# Mutating a nanobody against ribosomal protein bS6

A tyrosine, with its broad ring and hydrogen-bonding hydroxyl, sat in a loop at one side of the binding site on bS6, a small ribosomal subunit protein from Spirochaeta thermophila. Beside it ran strands bearing both nonpolar and charged side chains. The binder was a 123-residue nanobody. All structures and outcomes below were computed, and none was verified by experiment.

Target sequence: MTSLAISLKMVRQAEKRRKTVRTYELVCVFRSEQELYAQGKQKTVEVLSKHEAQIQKEEDMGERQLAYQIKKQTRGHYYVWVFNAKPEIISKLEHDLKYIPEVLRFLVTRVDTK

Starting nanobody: QVQLQESGGGLVQAGGSLRVSCAASGRFFIIYIVAWFRQAPGKEREFLAAMEIFGYSKYGDSVRGRFTISRDYAKNSVDLQLDGLRPEDTAVYYCAASLDFGSPRHDGDMDYWGQGTQVTVSS

Structure prediction before any mutation:
Amino acid sequence: MTSLAISLKMVRQAEKRRKTVRTYELVCVFRSEQELYAQGKQKTVEVLSKHEAQIQKEEDMGERQLAYQIKKQTRGHYYVWVFNAKPEIISKLEHDLKYIPEVLRFLVTRVDTK
Amino acid sequence: QVQLQESGGGLVQAGGSLRVSCAASGRFFIIYIVAWFRQAPGKEREFLAAMEIFGYSKYGDSVRGRFTISRDYAKNSVDLQLDGLRPEDTAVYYCAASLDFGSPRHDGDMDYWGQGTQVTVSS
Repeated sequence: MTSLAISLKMVRQAEKRRKTVRTYELVCVFRSEQELYAQGKQKTVEVLSKHEAQIQKEEDMGERQLAYQIKKQTRGHYYVWVFNAKPEIISKLEHDLKYIPEVLRFLVTRVDTK
Repeated sequence: QVQLQESGGGLVQAGGSLRVSCAASGRFFIIYIVAWFRQAPGKEREFLAAMEIFGYSKYGDSVRGRFTISRDYAKNSVDLQLDGLRPEDTAVYYCAASLDFGSPRHDGDMDYWGQGTQVTVSS
């Protein structure tokens, strides 16, 4: 296989990965105060929309006591989104979520690798 | 609705190691607290360890320093590494799940249970 043929194959594989949409779960723990929860949730939806994440399902998991204090909070409001997105946007999405003050903690996991 | 299935039990020599796994299925399982318990014949069920979604964990006093709980988000599993095993560790090992991290030390606080996996430690 020539050096050019190898380079073209690698480019095609990279382009295929960028076009592939995957399913993810985002778990957020928001501030539990009603107005802060609403603001955090809205800002998170805006981040998802900004990165062209397509929300498939969502679930309000309610307020609960945290296993440990996060930013001096003992309670948080848990929320889950299932969304489709290109893998390349996940790190950008996580970067944006990090700076939402009303988000105490979050986790993004991929759920379509079965 | 959540279903739990333990695996990885078996026979091991004293001083050896074993890894038990709790595989879960069900909608939004990722947010559940998962705990491991064990029960030897004629004894009450004993709390071993618990872990919440972000990796915070608690351990029972009897297993501190010997057992390690870990979570594999891709496989949707919670594993318990059993090191330094002794004959008195022989038991059926159960995983359980709950939405609340309140007091995982009591089996009455768990919403779902697996069927258990036997661990036998020979002298």

Numbering runs sequentially along each chain rather than following an antibody scheme. Every mutation was in the nanobody, and each mutant was built on and compared with the working design, the best obtained up to that point.

## F28Y + Y56Q

F28, in CDR1, lay against the target's E59, V80 and V82, while Y56, in CDR2, rested on its A67 and Y68. The predicted consequence for complex formation was a loss. No reliable pose emerged, so either the added hydroxyl or the missing ring could have been responsible.

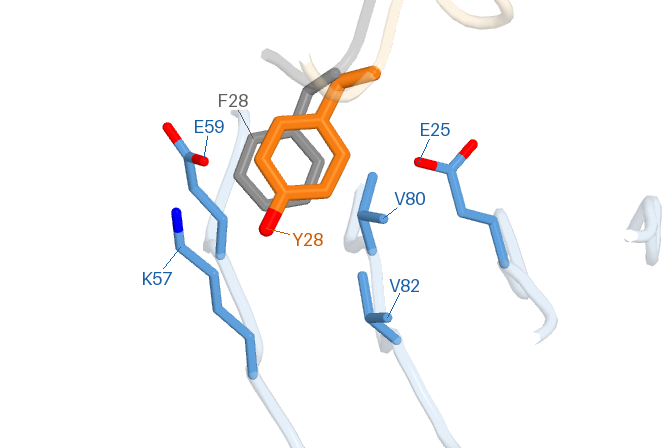
F28Y near target E25, K57, E59, V80 and V82, with the old side chain gray, the new one orange and target residues blue. Only one of the repeated predictions is pictured each time, with dashes for its possible hydrogen bonds; some don't hold up in repeat predictions, and the text doesn't count them.

## F28T + I30L + I53V + H106R

Along with F28, this mutant changed I30, which touched target L107 and T109, and I53, which touched target V27 and L107. H106 in CDR3 had no stable partner. The combination was predicted to reduce affinity sharply. Its placement was uncertain, but shrinking two nonpolar side chains together may have removed too much packing.

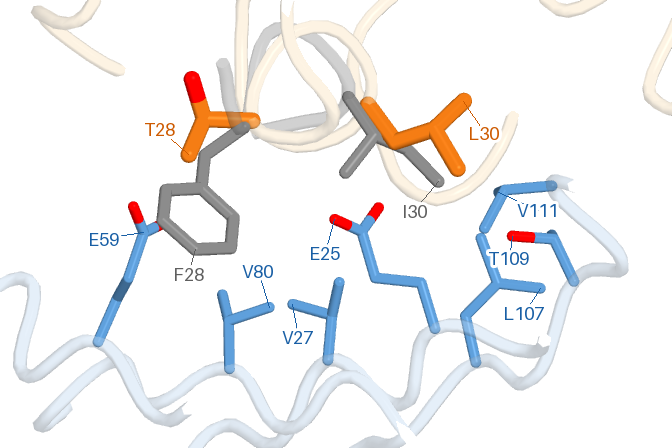
I30L and F28T with target E25, V27, E59, V80, L107 and T109.

## Y56D + L99E

Y56 covered the target's A67 and Y68, and L99, in CDR3, met target R64 through packing and a backbone hydrogen bond. The computed verdict was detrimental, with no dependable pose. A glutamate near an arginine looks attractive, but carboxylates are costly to take out of water.

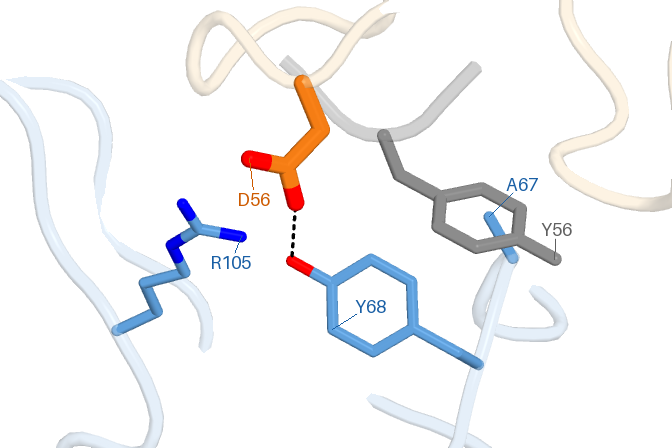
Y56D beside target A67, Y68 and R105.

## F54V + Y56F

F54, in CDR2, nestled among target V29, R105, F106 and L107, with Y56 nearby on the target's loop. These mutations produced much looser predicted binding and no settled pose. Y56F removed only a hydroxyl, so the loss of the F54 ring was the likelier cause.

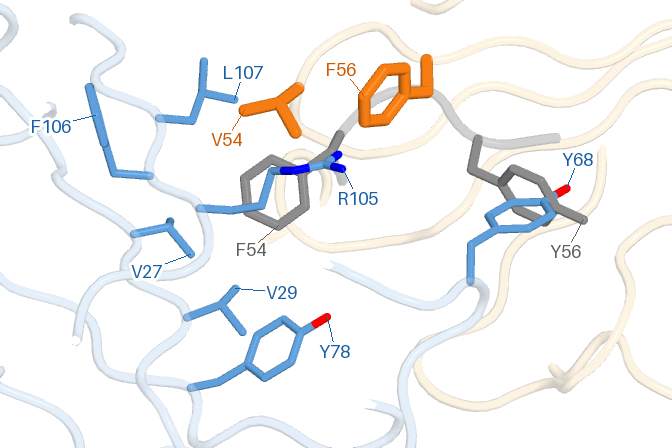
F54V and Y56F among target V29, Y68, R105, F106 and L107.

## R27W + E52L

R27, in CDR1, sat near the like-charged target K57, and E52, in CDR2, only grazed target A67 and Y68. The expected effect on binding was a loss. The complex could not be modelled reliably, and any relief of charge repulsion was apparently outweighed.

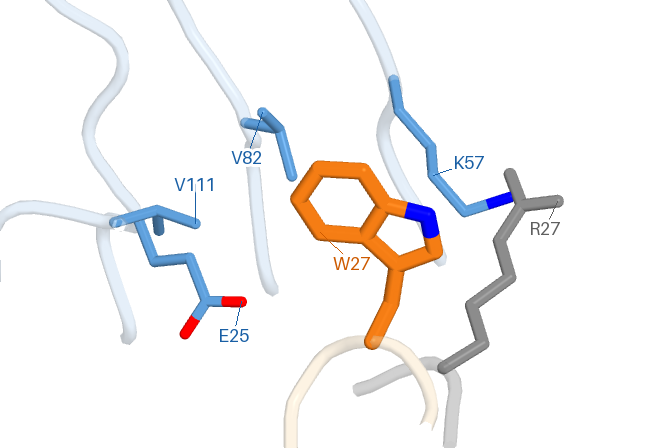
R27W near target E25, K57, V82 and V111.

## I31V + L99F

I31, in CDR1, touched target V27 and M61, and L99 leaned on target R64. This pair was predicted to preserve affinity. V31 kept the same partners, while F99 retained the packing and backbone hydrogen bond at R64 and also reached M61. Both mutations kept the chemistry nonpolar, but the working design was not replaced.

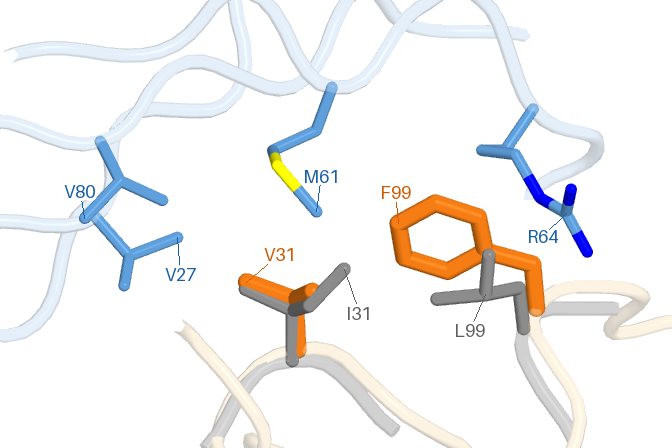
I31V and L99F with target V27, M61, R64 and V80.

## I31V + F54M + D100N + F101H

I31 and F54 lay on the target's strands. In CDR3, D100 brushed target R64 and F101 rested on target A67. The mutant was computed to be strongly detrimental and had no clear pose. Since I31V had just been tolerated, suspicion fell on the other mutations.

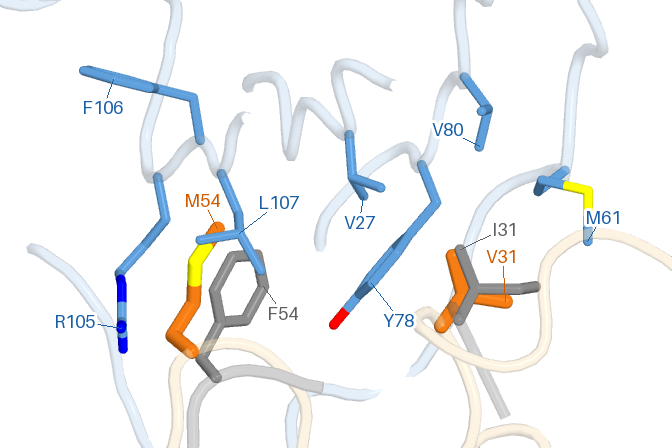
F54M and I31V with target V27, M61, R105, F106 and L107.

## I31P + F54M

Here the side chain against target V27 and M61 became proline, and the ring beside target L107 again became methionine. Predicted binding was far looser, without a trustworthy pose. Flexible methionine may be a poor substitute for a flat ring, although proline could also have disturbed CDR1.

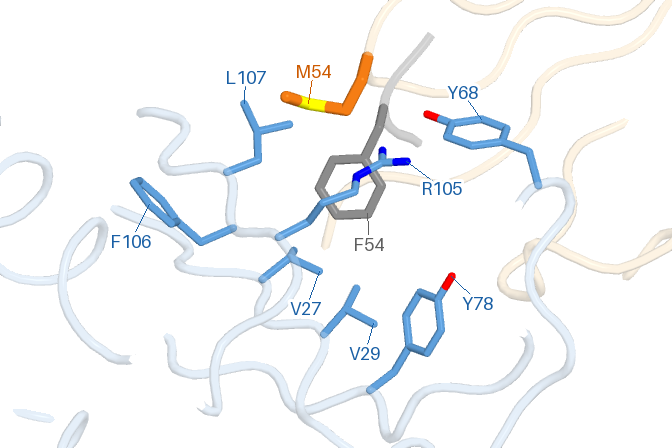
F54M among target V27, V29, R105, F106 and L107.

## F28I + E52L + F54V + Y56A

F28 and F54 contacted the target's strands, while Y56 and, marginally, E52 met its A67 and Y68. The modelled consequence was a large loss. No pose was credible, plausibly because three aromatic side chains had given way to smaller ones.

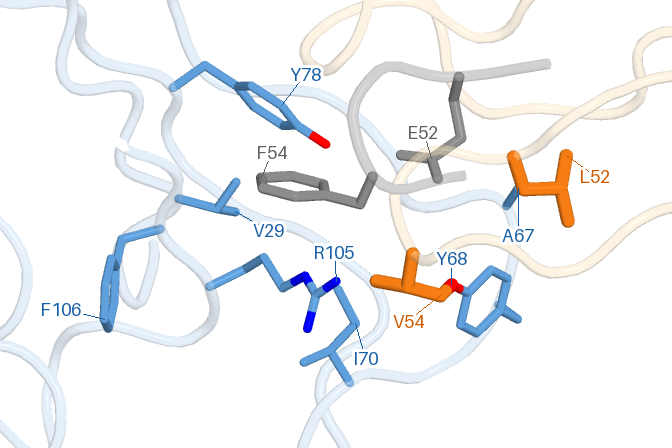
F54V and E52L near target V29, A67, Y68, R105 and F106.

## F28T + L99N

F28 lay over target E59, V80 and V82, and L99 against target R64. Their replacement was predicted to reduce affinity, and the mutant's position remained unresolved. Small polar residues may have supplied too little packing for this arrangement of the loops.

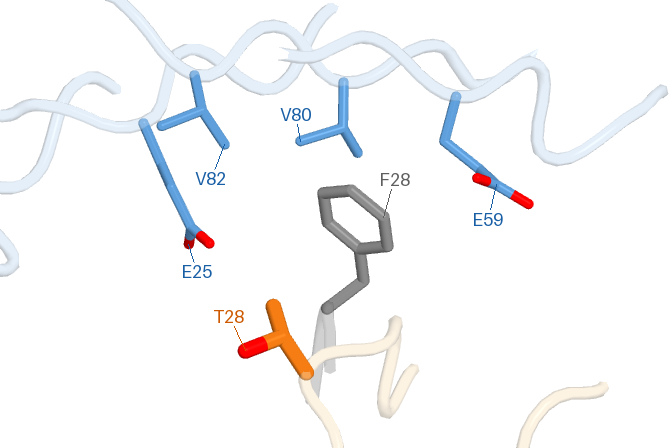
F28T laid onto the earlier design's pose, with target E25, E59, V80 and V82.

## I30L + Y32L + L99Q + F101P

I30 touched target L107 and T109, whereas Y32, also in CDR1, had no lasting contact. L99 and F101 met target R64 and A67, respectively. The computed verdict was beneficial, and this mutant became the working design.

The nanobody shifted on the target. L32 settled against M61 and Y78, P101 also met Y78, and Q99 kept the backbone hydrogen bond to R64. L30 only skimmed E59. The nanobody's F28 left target V80 and V82 and its I31 left V27, while its F29 moved onto E25, E59 and V80. A better fit around target Y78 may explain the gain, but no single mutation could be credited.

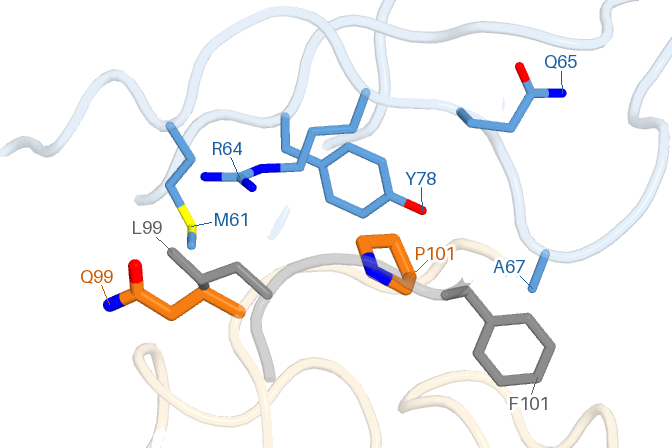
F101P and L99Q with target M61, R64, Q65, A67 and Y78.

## F54R + Y56V

After the shift, F54 still lay among target V29, R105, F106 and L107, and Y56 still touched target Y68. These mutations gave much looser predicted binding and no convincing pose. Arginine would have brought a positive charge into a largely nonpolar patch, next to the target's own R105.

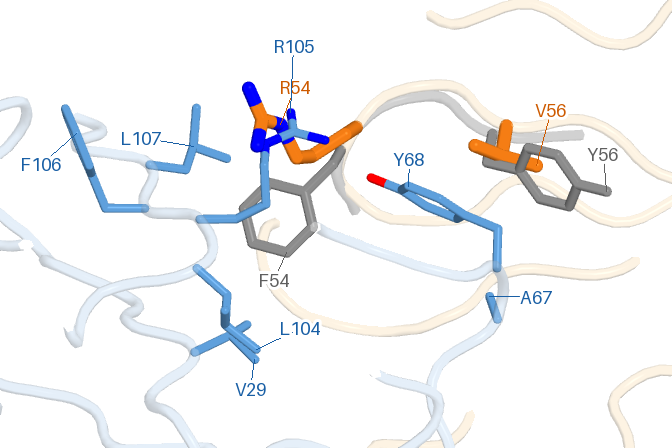
F54R and Y56V laid onto the earlier design's pose, with target V29, Y68, R105, F106 and L107.

## I53G + F54N

I53 and F54 both pressed on target L107, and F54 also covered target V29, R105 and F106. The predicted result was a severe loss of complex formation. No pose could be assigned, consistent with stripping the nonpolar surface from this part of CDR2.

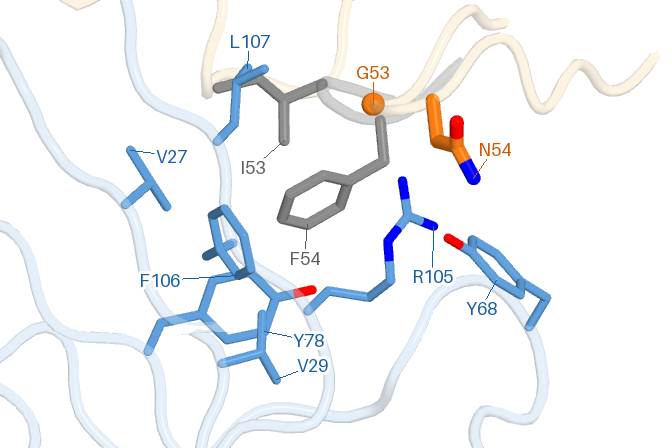
F54N and I53G laid onto the earlier design's pose, with target V27, V29, R105, F106 and L107.

## L30F + L32R

L30 made glancing contact with target E59, and L32 sat against target M61 and Y78. The pair was predicted to reduce affinity greatly, leaving the pose undefined. A charge in place of L32 probably suited those neighbors poorly, though the bulk of F30 may have contributed.

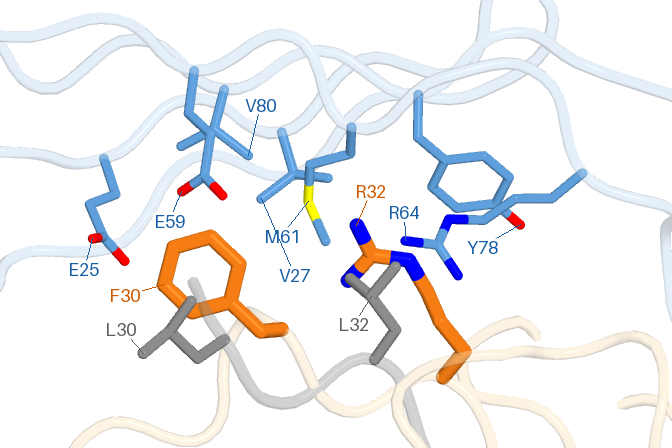
L32R and L30F with target E25, E59, M61, R64 and Y78.

## F29Y + P104L

F29, in CDR1, lay on target E25, E59 and V80, while P104, in CDR3, had no consistent partner. Modelling judged the mutant beneficial, and both mutations were carried forward.

Y29 kept the ring's packing and added a hydrogen bond to target K57 and a backbone hydrogen bond to E25. L104 reached target A67. Elsewhere, the nanobody's F28 met target T109 and its E52 hydrogen-bonded to target Y68. Tyrosine plausibly suited a patch mixing nonpolar and charged groups, but the leucine could equally have driven the gain.

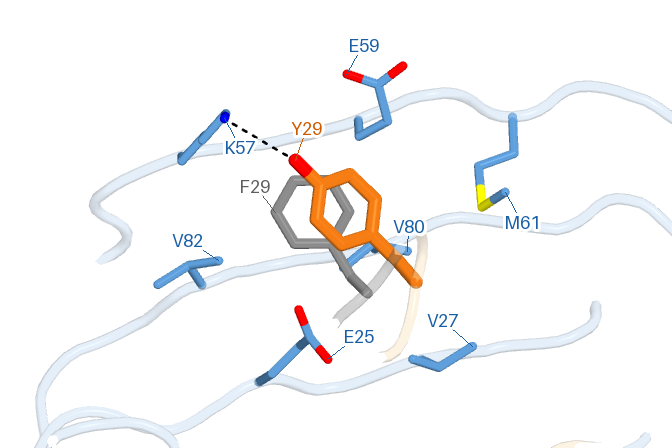
F29Y among target E25, K57, E59 and V80.

## F28M + E52R + Y56S + L104I

F28 touched target T109 and made a backbone hydrogen bond to E25. E52, Y56 and L104 gathered around target A67 and Y68, with E52 hydrogen-bonded to the tyrosine. The mutant showed far looser predicted binding and no reliable pose. Reversing the charge at 52 while removing the ring at 56 probably disrupted the hold on that loop.

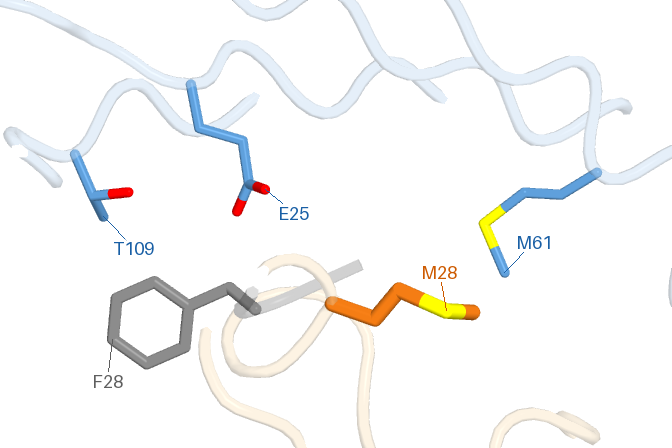
F28M laid onto the earlier design's pose, with target E25, M61 and T109.

## I31P + D109G

Neither I31, in CDR1, nor D109, in CDR3, now touched the target consistently. The predicted consequence was a gain, and the mutant became the working design.

The new residues made no steady contacts either. However, the nanobody's Y29 reached target V82, its L30 met target T109 as F28 left it, and its F54 gained a backbone hydrogen bond to target R105. The effect was presumably indirect, through loop shape. I31P had earlier appeared in a much poorer mutant, but alongside F54M and while I31 still touched the target.

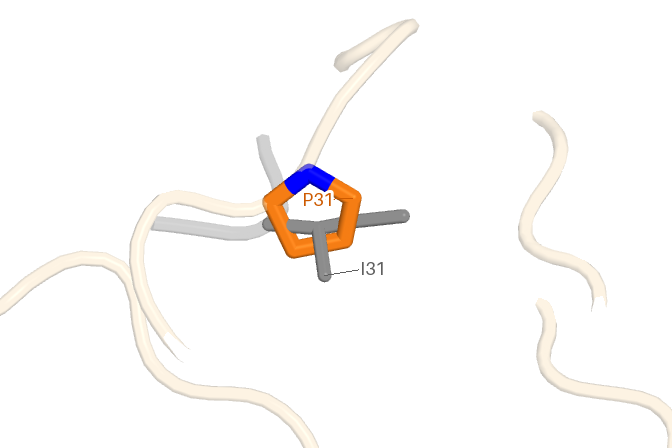
I31P, with no target residue close enough to be drawn.

## R27K + Y56M + P101A + R105S

R27 grazed target E59, Y56 touched target Y68, and P101 fitted against target R64, L66 and Y78. The nanobody's R105, in CDR3, lay on target A67 and hydrogen-bonded to the backbone of L66. These mutations were predicted to reduce affinity.

K27 and S105 had no stable partners, while M56 still touched Y68. A101 kept Y78 and formed a backbone-to-backbone hydrogen bond with A67, but lost R64 and L66. The nanobody's Y29 exchanged packing on V82 for a backbone hydrogen bond to E25. A weaker CDR3 grip on the target's loop was a plausible cause.

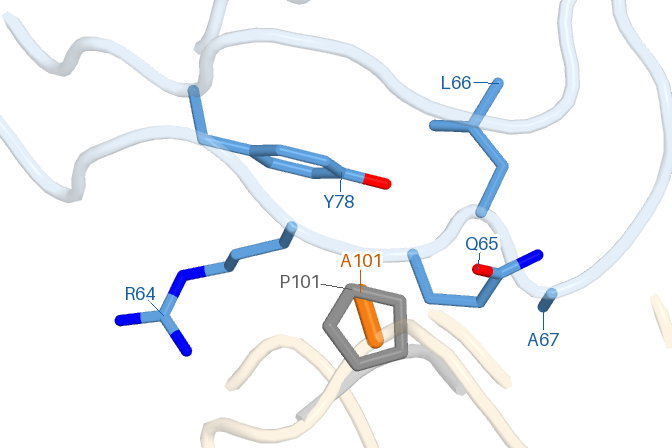
P101A with target R64, Q65, L66, A67 and Y78.

## F28T + H106R

F28 now rested on target E59 and M61, and H106 brushed target Q65. The computed effect was inconsequential, and the working design was retained. Neither new residue held a contact, and the nanobody's I53 lost target V27. F28T had appeared in poorer mutants before the pose shifted, so the ring may have mattered less in the new arrangement.

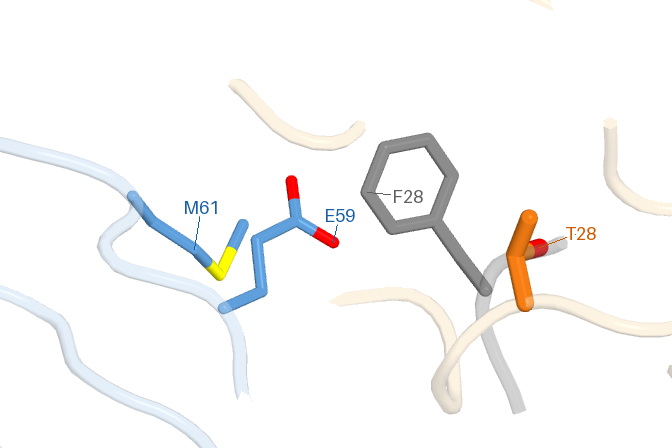
F28T near target E59 and M61.

## The final design

The best design carried F29Y + I30L + I31P + Y32L + L99Q + F101P + P104L + D109G. It was predicted to bind far better than the starting nanobody, although its modelled interface was only moderately certain.

Final sequence: QVQLQESGGGLVQAGGSLRVSCAASGRFYLPLIVAWFRQAPGKEREFLAAMEIFGYSKYGDSVRGRFTISRDYAKNSVDLQLDGLRPEDTAVYYCAASQDPGSLRHDGGMDYWGQGTQVTVSS

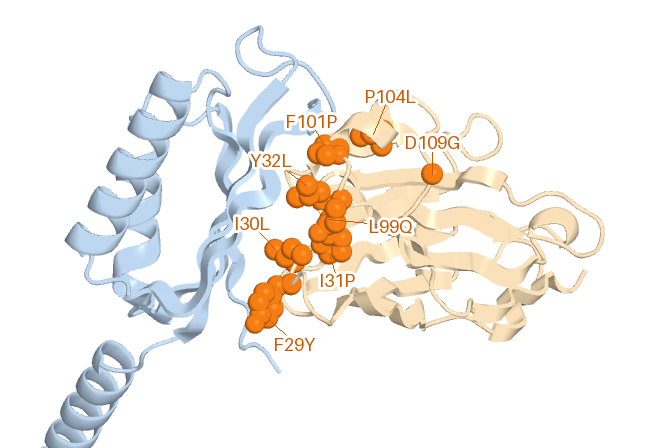
The final complex, with the target pale blue, the nanobody pale orange and side chains that differ from the start as orange spheres.

## What the predictions favored

On the target's strands, the predictions favored nonpolar packing. The nanobody's F54 covered V29, R105, F106 and L107, with I53 alongside on V27 and L107. Every mutant lacking F54 fared far worse, although each carried other mutations. In CDR1, leucine at 32 suited target M61 and Y78, Y29 met target V82, and L30 met target T109. Framework R71 and N76 added hydrogen bonds to target T109 and the backbone of R110.

The target's loop favored a mixture of packing and hydrogen bonds. Its Y68 took an aromatic partner at nanobody position 56 and a hydrogen bond from E52. In CDR3, Q99 made a backbone hydrogen bond with target R64, G102 and R105 bonded to the backbone of target Q65 and L66, compact P101 fitted against R64, L66 and Y78, and L104 covered A67.

The models argued against replacing the ring at 54, putting arginine at 32 or 52, or trimming P101 and R105 of the nanobody together. Position 28 appeared more forgiving in the final pose. Because the mutations always came in groups, these preferences remained inferences.